Side Chains at the Interface of an Archease Minibinder

The target is archease from Methanosarcinaceae, possibly a single domain of the protein.

Target sequence: MSQNIDFKYLDHVADIRFIAYGKTLEEVFENAALATLSVIADISTIQPQTEFEIELKTVDLENLMVDFLSELLFLFDAEETVLGAVSVKEVGSKKENGEEIRFIKAVVSGEPMDSAKHNFKTEVKAVTYNGIRVEKTAGGFEAEVVLDL

Starting minibinder, 92 residues: NPIQRKYLNKSIKAFNRLLYLFSLFLEARDAGDKIGVERQKKIVLFYGKRVKEFLILKRDEFKVAADPDQEVISGMEQLIKAINEIEAEVNQ

Here is the predicted structure of the unmutated complex.
Amino acid sequence: MSQNIDFKYLDHVADIRFIAYGKTLEEVFENAALATLSVIADISTIQPQTEFEIELKTVDLENLMVDFLSELLFLFDAEETVLGAVSVKEVGSKKENGEEIRFIKAVVSGEPMDSAKHNFKTEVKAVTYNGIRVEKTAGGFEAEVVLDL
Amino acid sequence: NPIQRKYLNKSIKAFNRLLYLFSLFLEARDAGDKIGVERQKKIVLFYGKRVKEFLILKRDEFKVAADPDQEVISGMEQLIKAINEIEAEVNQ
Repeated sequence: MSQNIDFKYLDHVADIRFIAYGKTLEEVFENAALATLSVIADISTIQPQTEFEIELKTVDLENLMVDFLSELLFLFDAEETVLGAVSVKEVGSKKENGEEIRFIKAVVSGEPMDSAKHNFKTEVKAVTYNGIRVEKTAGGFEAEVVLDL
Repeated sequence: NPIQRKYLNKSIKAFNRLLYLFSLFLEARDAGDKIGVERQKKIVLFYGKRVKEFLILKRDEFKVAADPDQEVISGMEQLIKAINEIEAEVNQ
């Protein structure tokens, strides 16, 4: 070093933004879930030993997506289970008190955490509403989600 | 009781995520972002309810266990109380 070089790179919060695709809403929710789980760990290393049933309802598809992905984060926090598989059974509509309600029925699965087996990647702090969309397209549906890291 | 302590530690991890979500609500409120406040309120209430349900279930199981850990039970009750306070704040 012929000159004094004096600087420091600081950490800053990173976000991950993804688009999930599908021919149906079920596939889009399933692929958004897989995208979220894949940020956390290498899902290819995870066996489907334990299942969790998820049934949620809310006012629209964007809220439903945020709630659904947030439930996956809750299961990761509260259960000693790393999730690696998602099967969305139904994404639908029903009327309650004259208002349309969107709902999801899904099964997610994984196995007990094992740091010697599972490659953990990045912690997801939150599923955000930043730029959230769940939309019909010419080829089916897509969802855009930003995860806060 | 190491098993009961582990569940308290997992509950604290989930509670810390709730605190982060609550901070996003407060940021939206401070910014005057009315749409953001409504959206962050919904996710705080959703996630808070899930954490609280888990805490109540485990606290009640541990209260009737063969070897109840009173420090763990008290810690879970403190977390439940804190979640109730967050819920009251976002529902104002």

The site on the target combines a helical face, where Leu73 and Phe74 lie among the acidic Asp67, Glu71 and Asp77, with strand residues such as Lys125, Ala126 and Asp148 and the loop residues Glu80 and Tyr129. The binder meets it with helices 1 and 2.

All structures here are predicted, and each effect on binding is computed from them, not measured. Each round mutates the parent sequence, meaning the best design so far. Mutated residues always belong to the binder, and the partners they touch belong to the target.

Round 1 changes lysine 10 to arginine in helix 1, where the lysine rests against target Glu80. Computed binding goes up, and this becomes the parent sequence. The arginine forms a salt bridge with Glu80 and reaches Ala78, while binder Leu21 gains contact with Ala126. The longer, broader charged side chain probably meets the acid more easily.

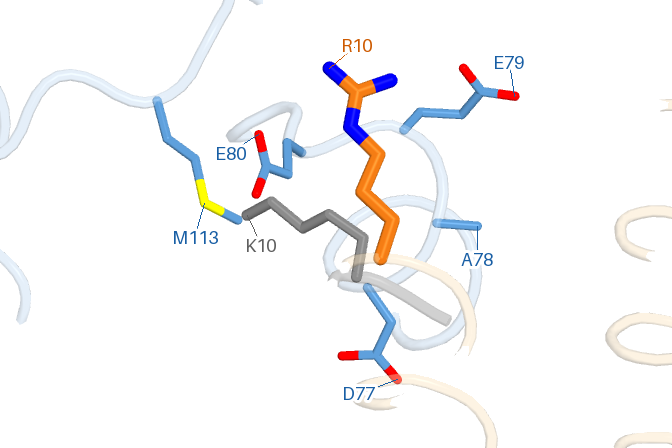
Lysine 10 to arginine near target Ala78 and Glu80, with the old side chain gray, the new one orange and target residues blue. Only one of the repeated predictions is pictured each time, with dashes for its possible hydrogen bonds; the description keeps to bonds found in a majority of the models.

Round 2 combines arginine 10 to tyrosine, arginine 17 to phenylalanine and lysine 42 to asparagine. Binder Arg10 pairs with Glu80, and Lys42 in helix 2 grazes Asn63 and Tyr129. Binder Arg17, in helix 1, lies against Leu73, pairs with Asp77 and hydrogen-bonds to the backbone of Val124 and Lys125. The variant is far less likely to bind, by the model. No reliable complex emerges, perhaps because two partners for target acids disappear together.

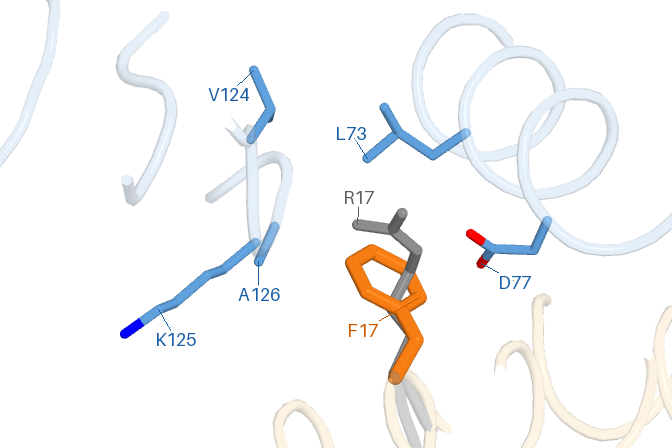
Arginine 17 to phenylalanine, overlaid on the parent's pose near target Leu73 and Asp77.

Round 3 changes lysine 13 to phenylalanine, arginine 17 to valine and valine 51 to glutamine. The first two, in helix 1, share target Asp77, and the valine in helix 2 touches Phe74. This set underperforms badly in silico. The binder cannot be placed with confidence, so contacts offer no way to divide the blame.

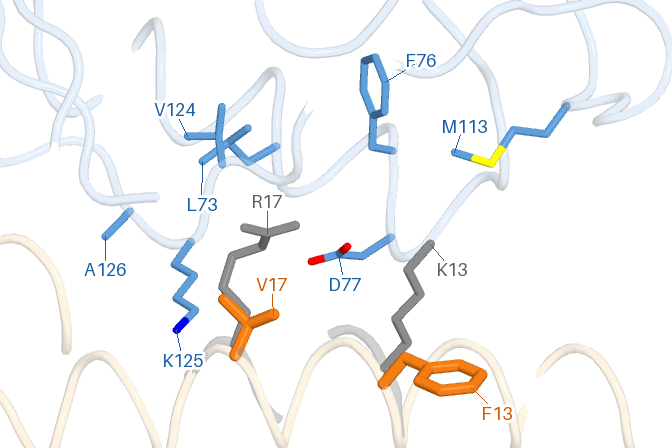
Arginine 17 to valine and lysine 13 to phenylalanine, superimposed on the parent's pose near target Leu73, Phe76 and Asp77.

Round 4 takes lysine 13 to asparagine, isoleucine 43 to histidine and phenylalanine 46 to lysine. The lysine touches Asp77; in helix 2, the isoleucine meets Val66 and Tyr129, and the phenylalanine spans Leu56, Asp67, Ser70 and Glu71. Computed binding goes down. Binder Asn13 and His43 keep the old contacts, with His43 adding a hydrogen bond to Ser70, while binder Lys46 bonds to Thr58 and pairs with Asp67. These polar links may not repay the lost ring packing.

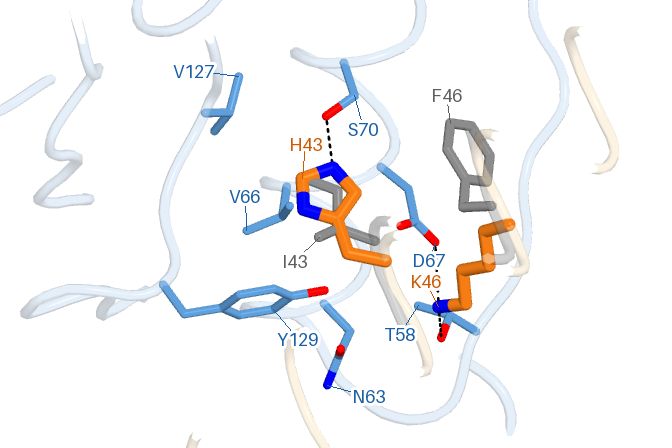
Phenylalanine 46 to lysine and isoleucine 43 to histidine, with target Thr58, Asp67, Ser70 and Tyr129.

Round 5 makes one mutation, arginine 10 to tyrosine, at the contact with Ala78 and Glu80. It is computed to be unfavorable. Tyrosine touches both but forms no salt bridge, suggesting that charge matters here beyond filling space.

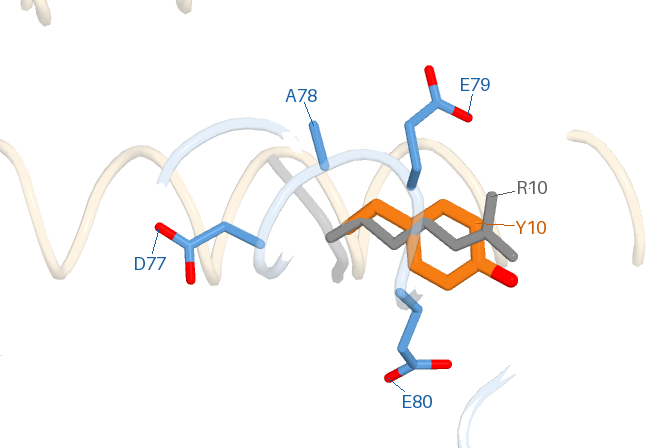
Arginine 10 to tyrosine beside target Ala78 and Glu80.

Round 6 joins arginine 10 to tyrosine with isoleucine 43 to tryptophan and phenylalanine 54 to glycine. The arginine pairs with Glu80, the isoleucine meets Val66 and Tyr129, and the phenylalanine, in helix 2, covers Phe74 and Ala78. Computed binding falls steeply, and no dependable pose is found. A lost charge, added bulk and a missing ring could all contribute.

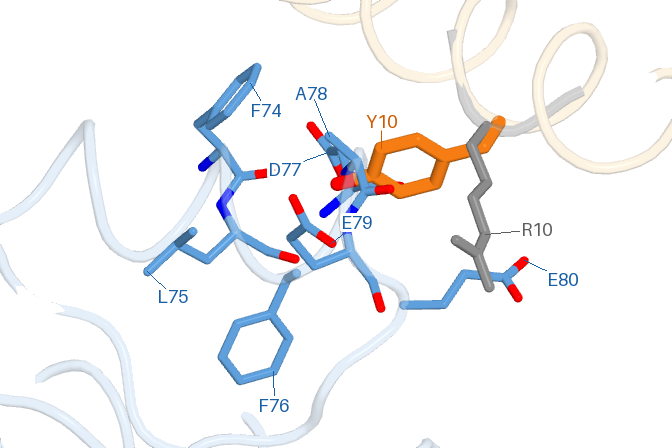
Arginine 10 to tyrosine, laid over the parent's pose near target Ala78 and Glu80.

Round 7 changes arginine 17 to histidine, isoleucine 43 to valine and arginine 50 to lysine. Binder Arg17 links Asp77 to the target backbone, Ile43 meets Val66 and Tyr129, and Arg50 in helix 2 pairs with Glu71 alongside Phe74. By the model, binding is much less likely. The histidine has only a hydrogen bond to Asp77 and misses Val124, the valine loses Val66, and the lysine keeps the Glu71 salt bridge. Similar but shorter side chains seem to lack the necessary reach.

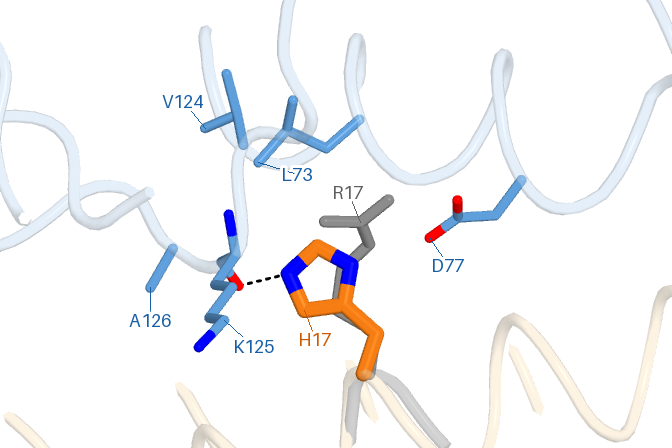
Arginine 17 to histidine among target Leu73, Asp77, Val124 and Lys125.

Round 8 changes arginine 39 to glutamine, lysine 42 to serine and tyrosine 47 to phenylalanine, all in helix 2. The arginine leans on Tyr129, the lysine skims Asn63 and Tyr129, and the tyrosine touches Phe74 while hydrogen-bonding to Asp77. The variant outperforms in silico, and all three mutations enter the parent sequence. The glutamine keeps Tyr129, the serine just brushes it, and the phenylalanine keeps Phe74; binder Lys13 also gains Phe76. The hydroxyl bond appears dispensable, though no single mutation can be credited.

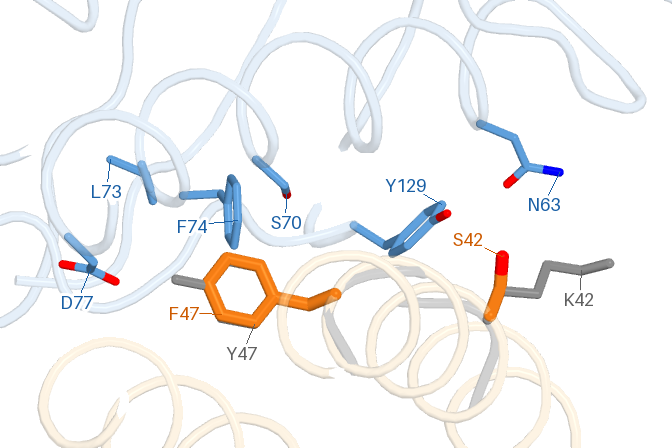
Tyrosine 47 to phenylalanine and lysine 42 to serine, with target Phe74, Asp77 and Tyr129.

Round 9 brings arginine 17 to glycine, leucine 21 to valine and phenylalanine 54 to tryptophan. These residues meet Asp77 and the nearby backbone, Ala126, and Phe74 with Ala78, respectively. The combination is computed to be strongly unfavorable. The glycine holds no lasting contact and the valine hardly reaches Ala126, while the tryptophan retains both partners. Losing the arginine's network is the likeliest cause.

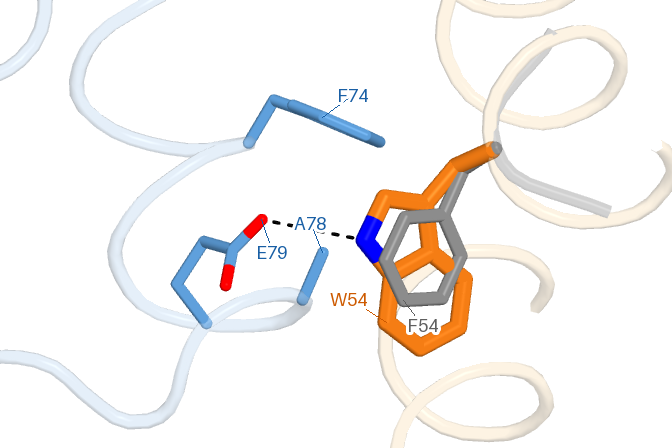
Phenylalanine 54 to tryptophan beside target Phe74 and Ala78.

Round 10 changes leucine 21 to methionine, where helix 1 touches Ala126. Computed binding holds about level, and the parent sequence stays. Methionine makes the same contact, so either nonpolar chain seems adequate.

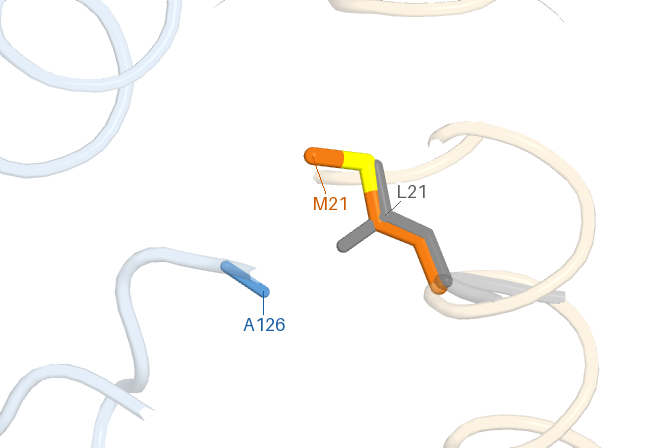
Leucine 21 to methionine next to target Ala126.

Round 11 takes leucine 24 to lysine, at a helix 1 position that only skims Ala126 and Asp148. The mutation is computed to be roughly neutral and is not kept. The lysine merely grazes Asp148, apparently too peripheral to form a salt bridge.

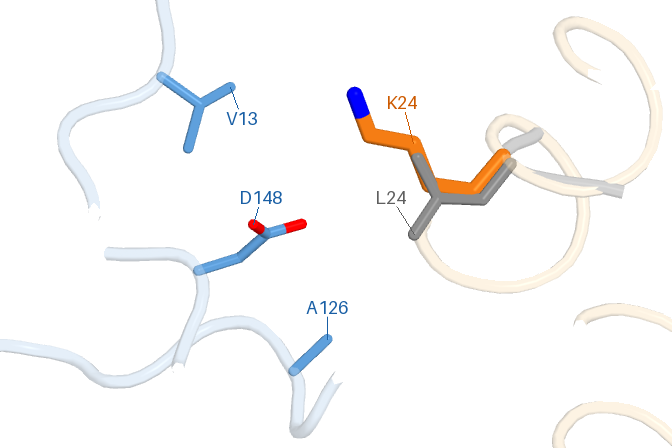
Leucine 24 to lysine near target Ala126 and Asp148.

Round 12 combines proline 2 to glutamate, glutamine 39 to glycine and isoleucine 43 to alanine. The proline, early in helix 1, has no stable partner, the glutamine touches Tyr129, and the isoleucine now meets only Val66. The variant is about as likely to bind, by the model, so the parent sequence stands. The glutamate stays free, and the alanine meets Tyr129 as the glycine largely leaves it. This edge seems tolerant of small residues.

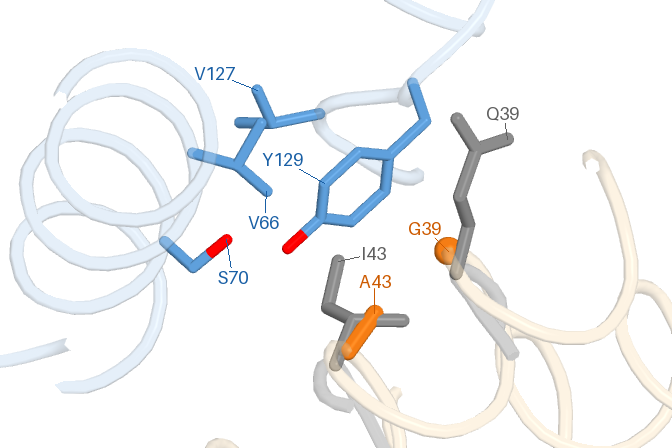
Isoleucine 43 to alanine and glutamine 39 to glycine, with target Val66 and Tyr129.

Round 13 changes phenylalanine 47 to valine, replacing a ring that lies against Phe74. It underperforms in silico. The valine loses Phe74 and scarcely reaches Ser70, so nonpolar character without length is probably insufficient.

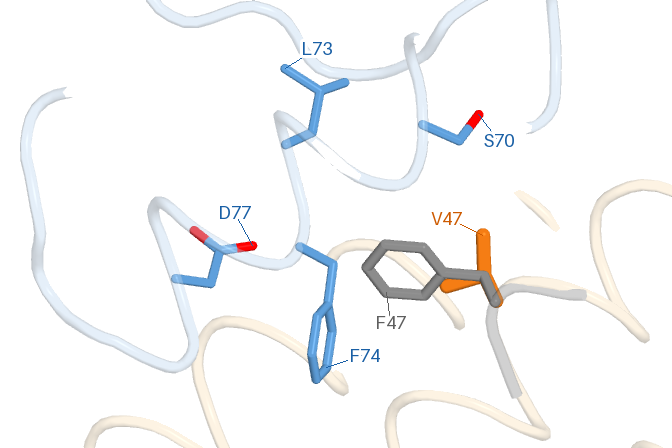
Phenylalanine 47 to valine near target Ser70 and Phe74.

Round 14 changes arginine 10 to threonine, lysine 13 to methionine and isoleucine 43 to tryptophan. Their respective partners are Ala78 and Glu80, Phe76 and Asp77, and Val66. Computed binding drops sharply. The threonine bonds to the Ala78 backbone but has no salt bridge, the methionine only brushes Asp77, and the tryptophan shifts to Val127, Thr128 and Tyr129. The new contacts may not offset removing positive charges beside an acidic patch.

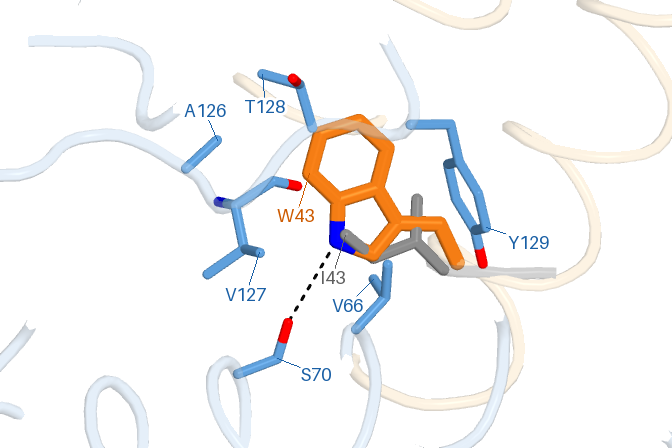
Isoleucine 43 to tryptophan with target Val66, Val127, Thr128 and Tyr129.

Round 15 takes arginine 10 to tyrosine, glutamine 39 to methionine and phenylalanine 54 to methionine, at contacts with Glu80, Tyr129, and Phe74 plus Ala78. The model makes this variant far less likely to bind. Position 39 keeps Tyr129, but the Glu80 salt bridge goes and position 54 loses Ala78. The drop exceeds that for the tyrosine alone, plausibly because the ring at 54 is missing too.

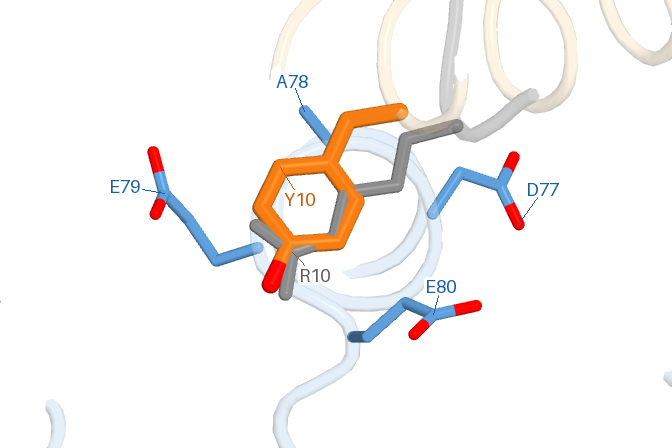
Arginine 10 to tyrosine alongside target Asp77 through Glu80.

Round 16 changes glutamine 40 to asparagine, at a helix 2 position with no persistent target contact. Computed binding is essentially unchanged, and the glutamine is retained. The asparagine also finds no partner, which probably explains the indifference.

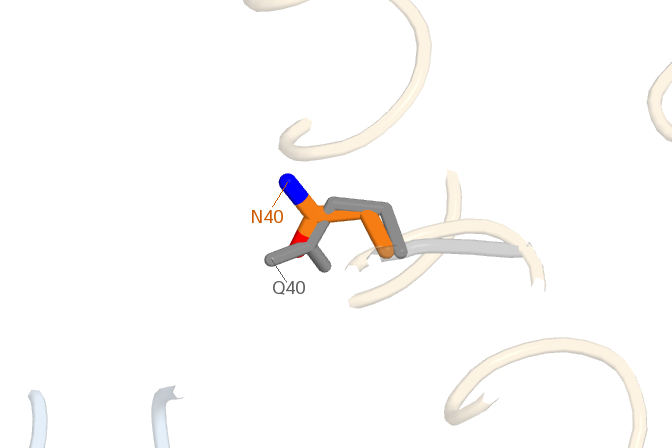
Glutamine 40 to asparagine, with no target residue near enough to draw.

Round 17 changes phenylalanine 46 to glycine, at the contact with Leu56, Asp67, Ser70 and Glu71. The mutation is computed to be unfavorable. Glycine keeps none of these partners and may also loosen the helix.

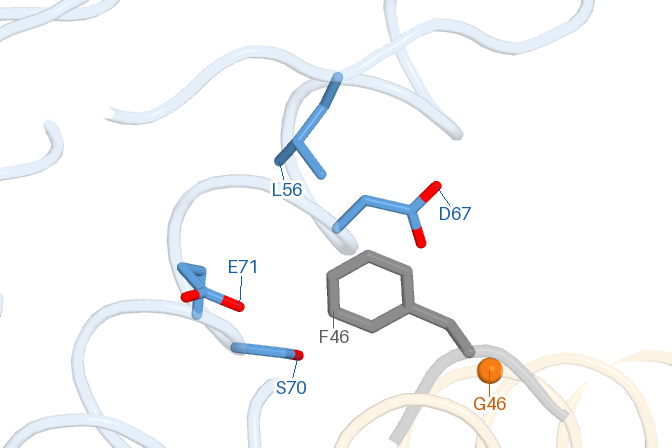
Phenylalanine 46 to glycine facing target Leu56, Asp67, Ser70 and Glu71.

The best design overall comes from round 8 and is far more likely to bind than the start, by the model. It carries lysine 10 to arginine, arginine 39 to glutamine, lysine 42 to serine and tyrosine 47 to phenylalanine, and its interface is predicted with confidence.

Final sequence: NPIQRKYLNRSIKAFNRLLYLFSLFLEARDAGDKIGVEQQKSIVLFFGKRVKEFLILKRDEFKVAADPDQEVISGMEQLIKAINEIEAEVNQ

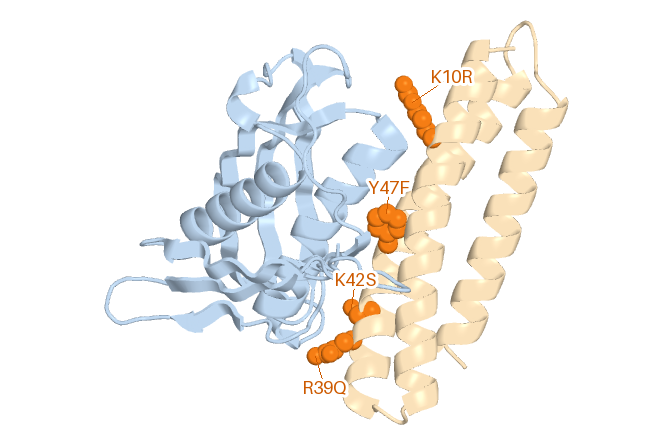
The final complex, with the target pale blue, the binder pale orange and side chains that differ from the start as orange spheres.

Against this target, the predictions favor long positive side chains at the acids and aromatic rings across the helical face. Binder Arg10 pairs with target Glu80 and outperforms both lysine and tyrosine in silico. Binder Arg17 ties target Asp77 to the neighboring backbone, and binder Arg50 pairs with target Glu71, although neither is tested alone. Binder Phe46 and Phe47 supply packing, each supported by a single mutation, while binder Val51 and Phe54 help surround target Phe74. Binder Lys13 and the untested Ala14 and Tyr20 extend the contact along helix 1.

The predictions leave some freedom at binder positions 2, 21, 24, 39 and 40, and accept alanine at 43 in one combination. They disfavor removing the helix 1 arginines or shrinking the helix 2 rings, even when the replacements bring new hydrogen bonds.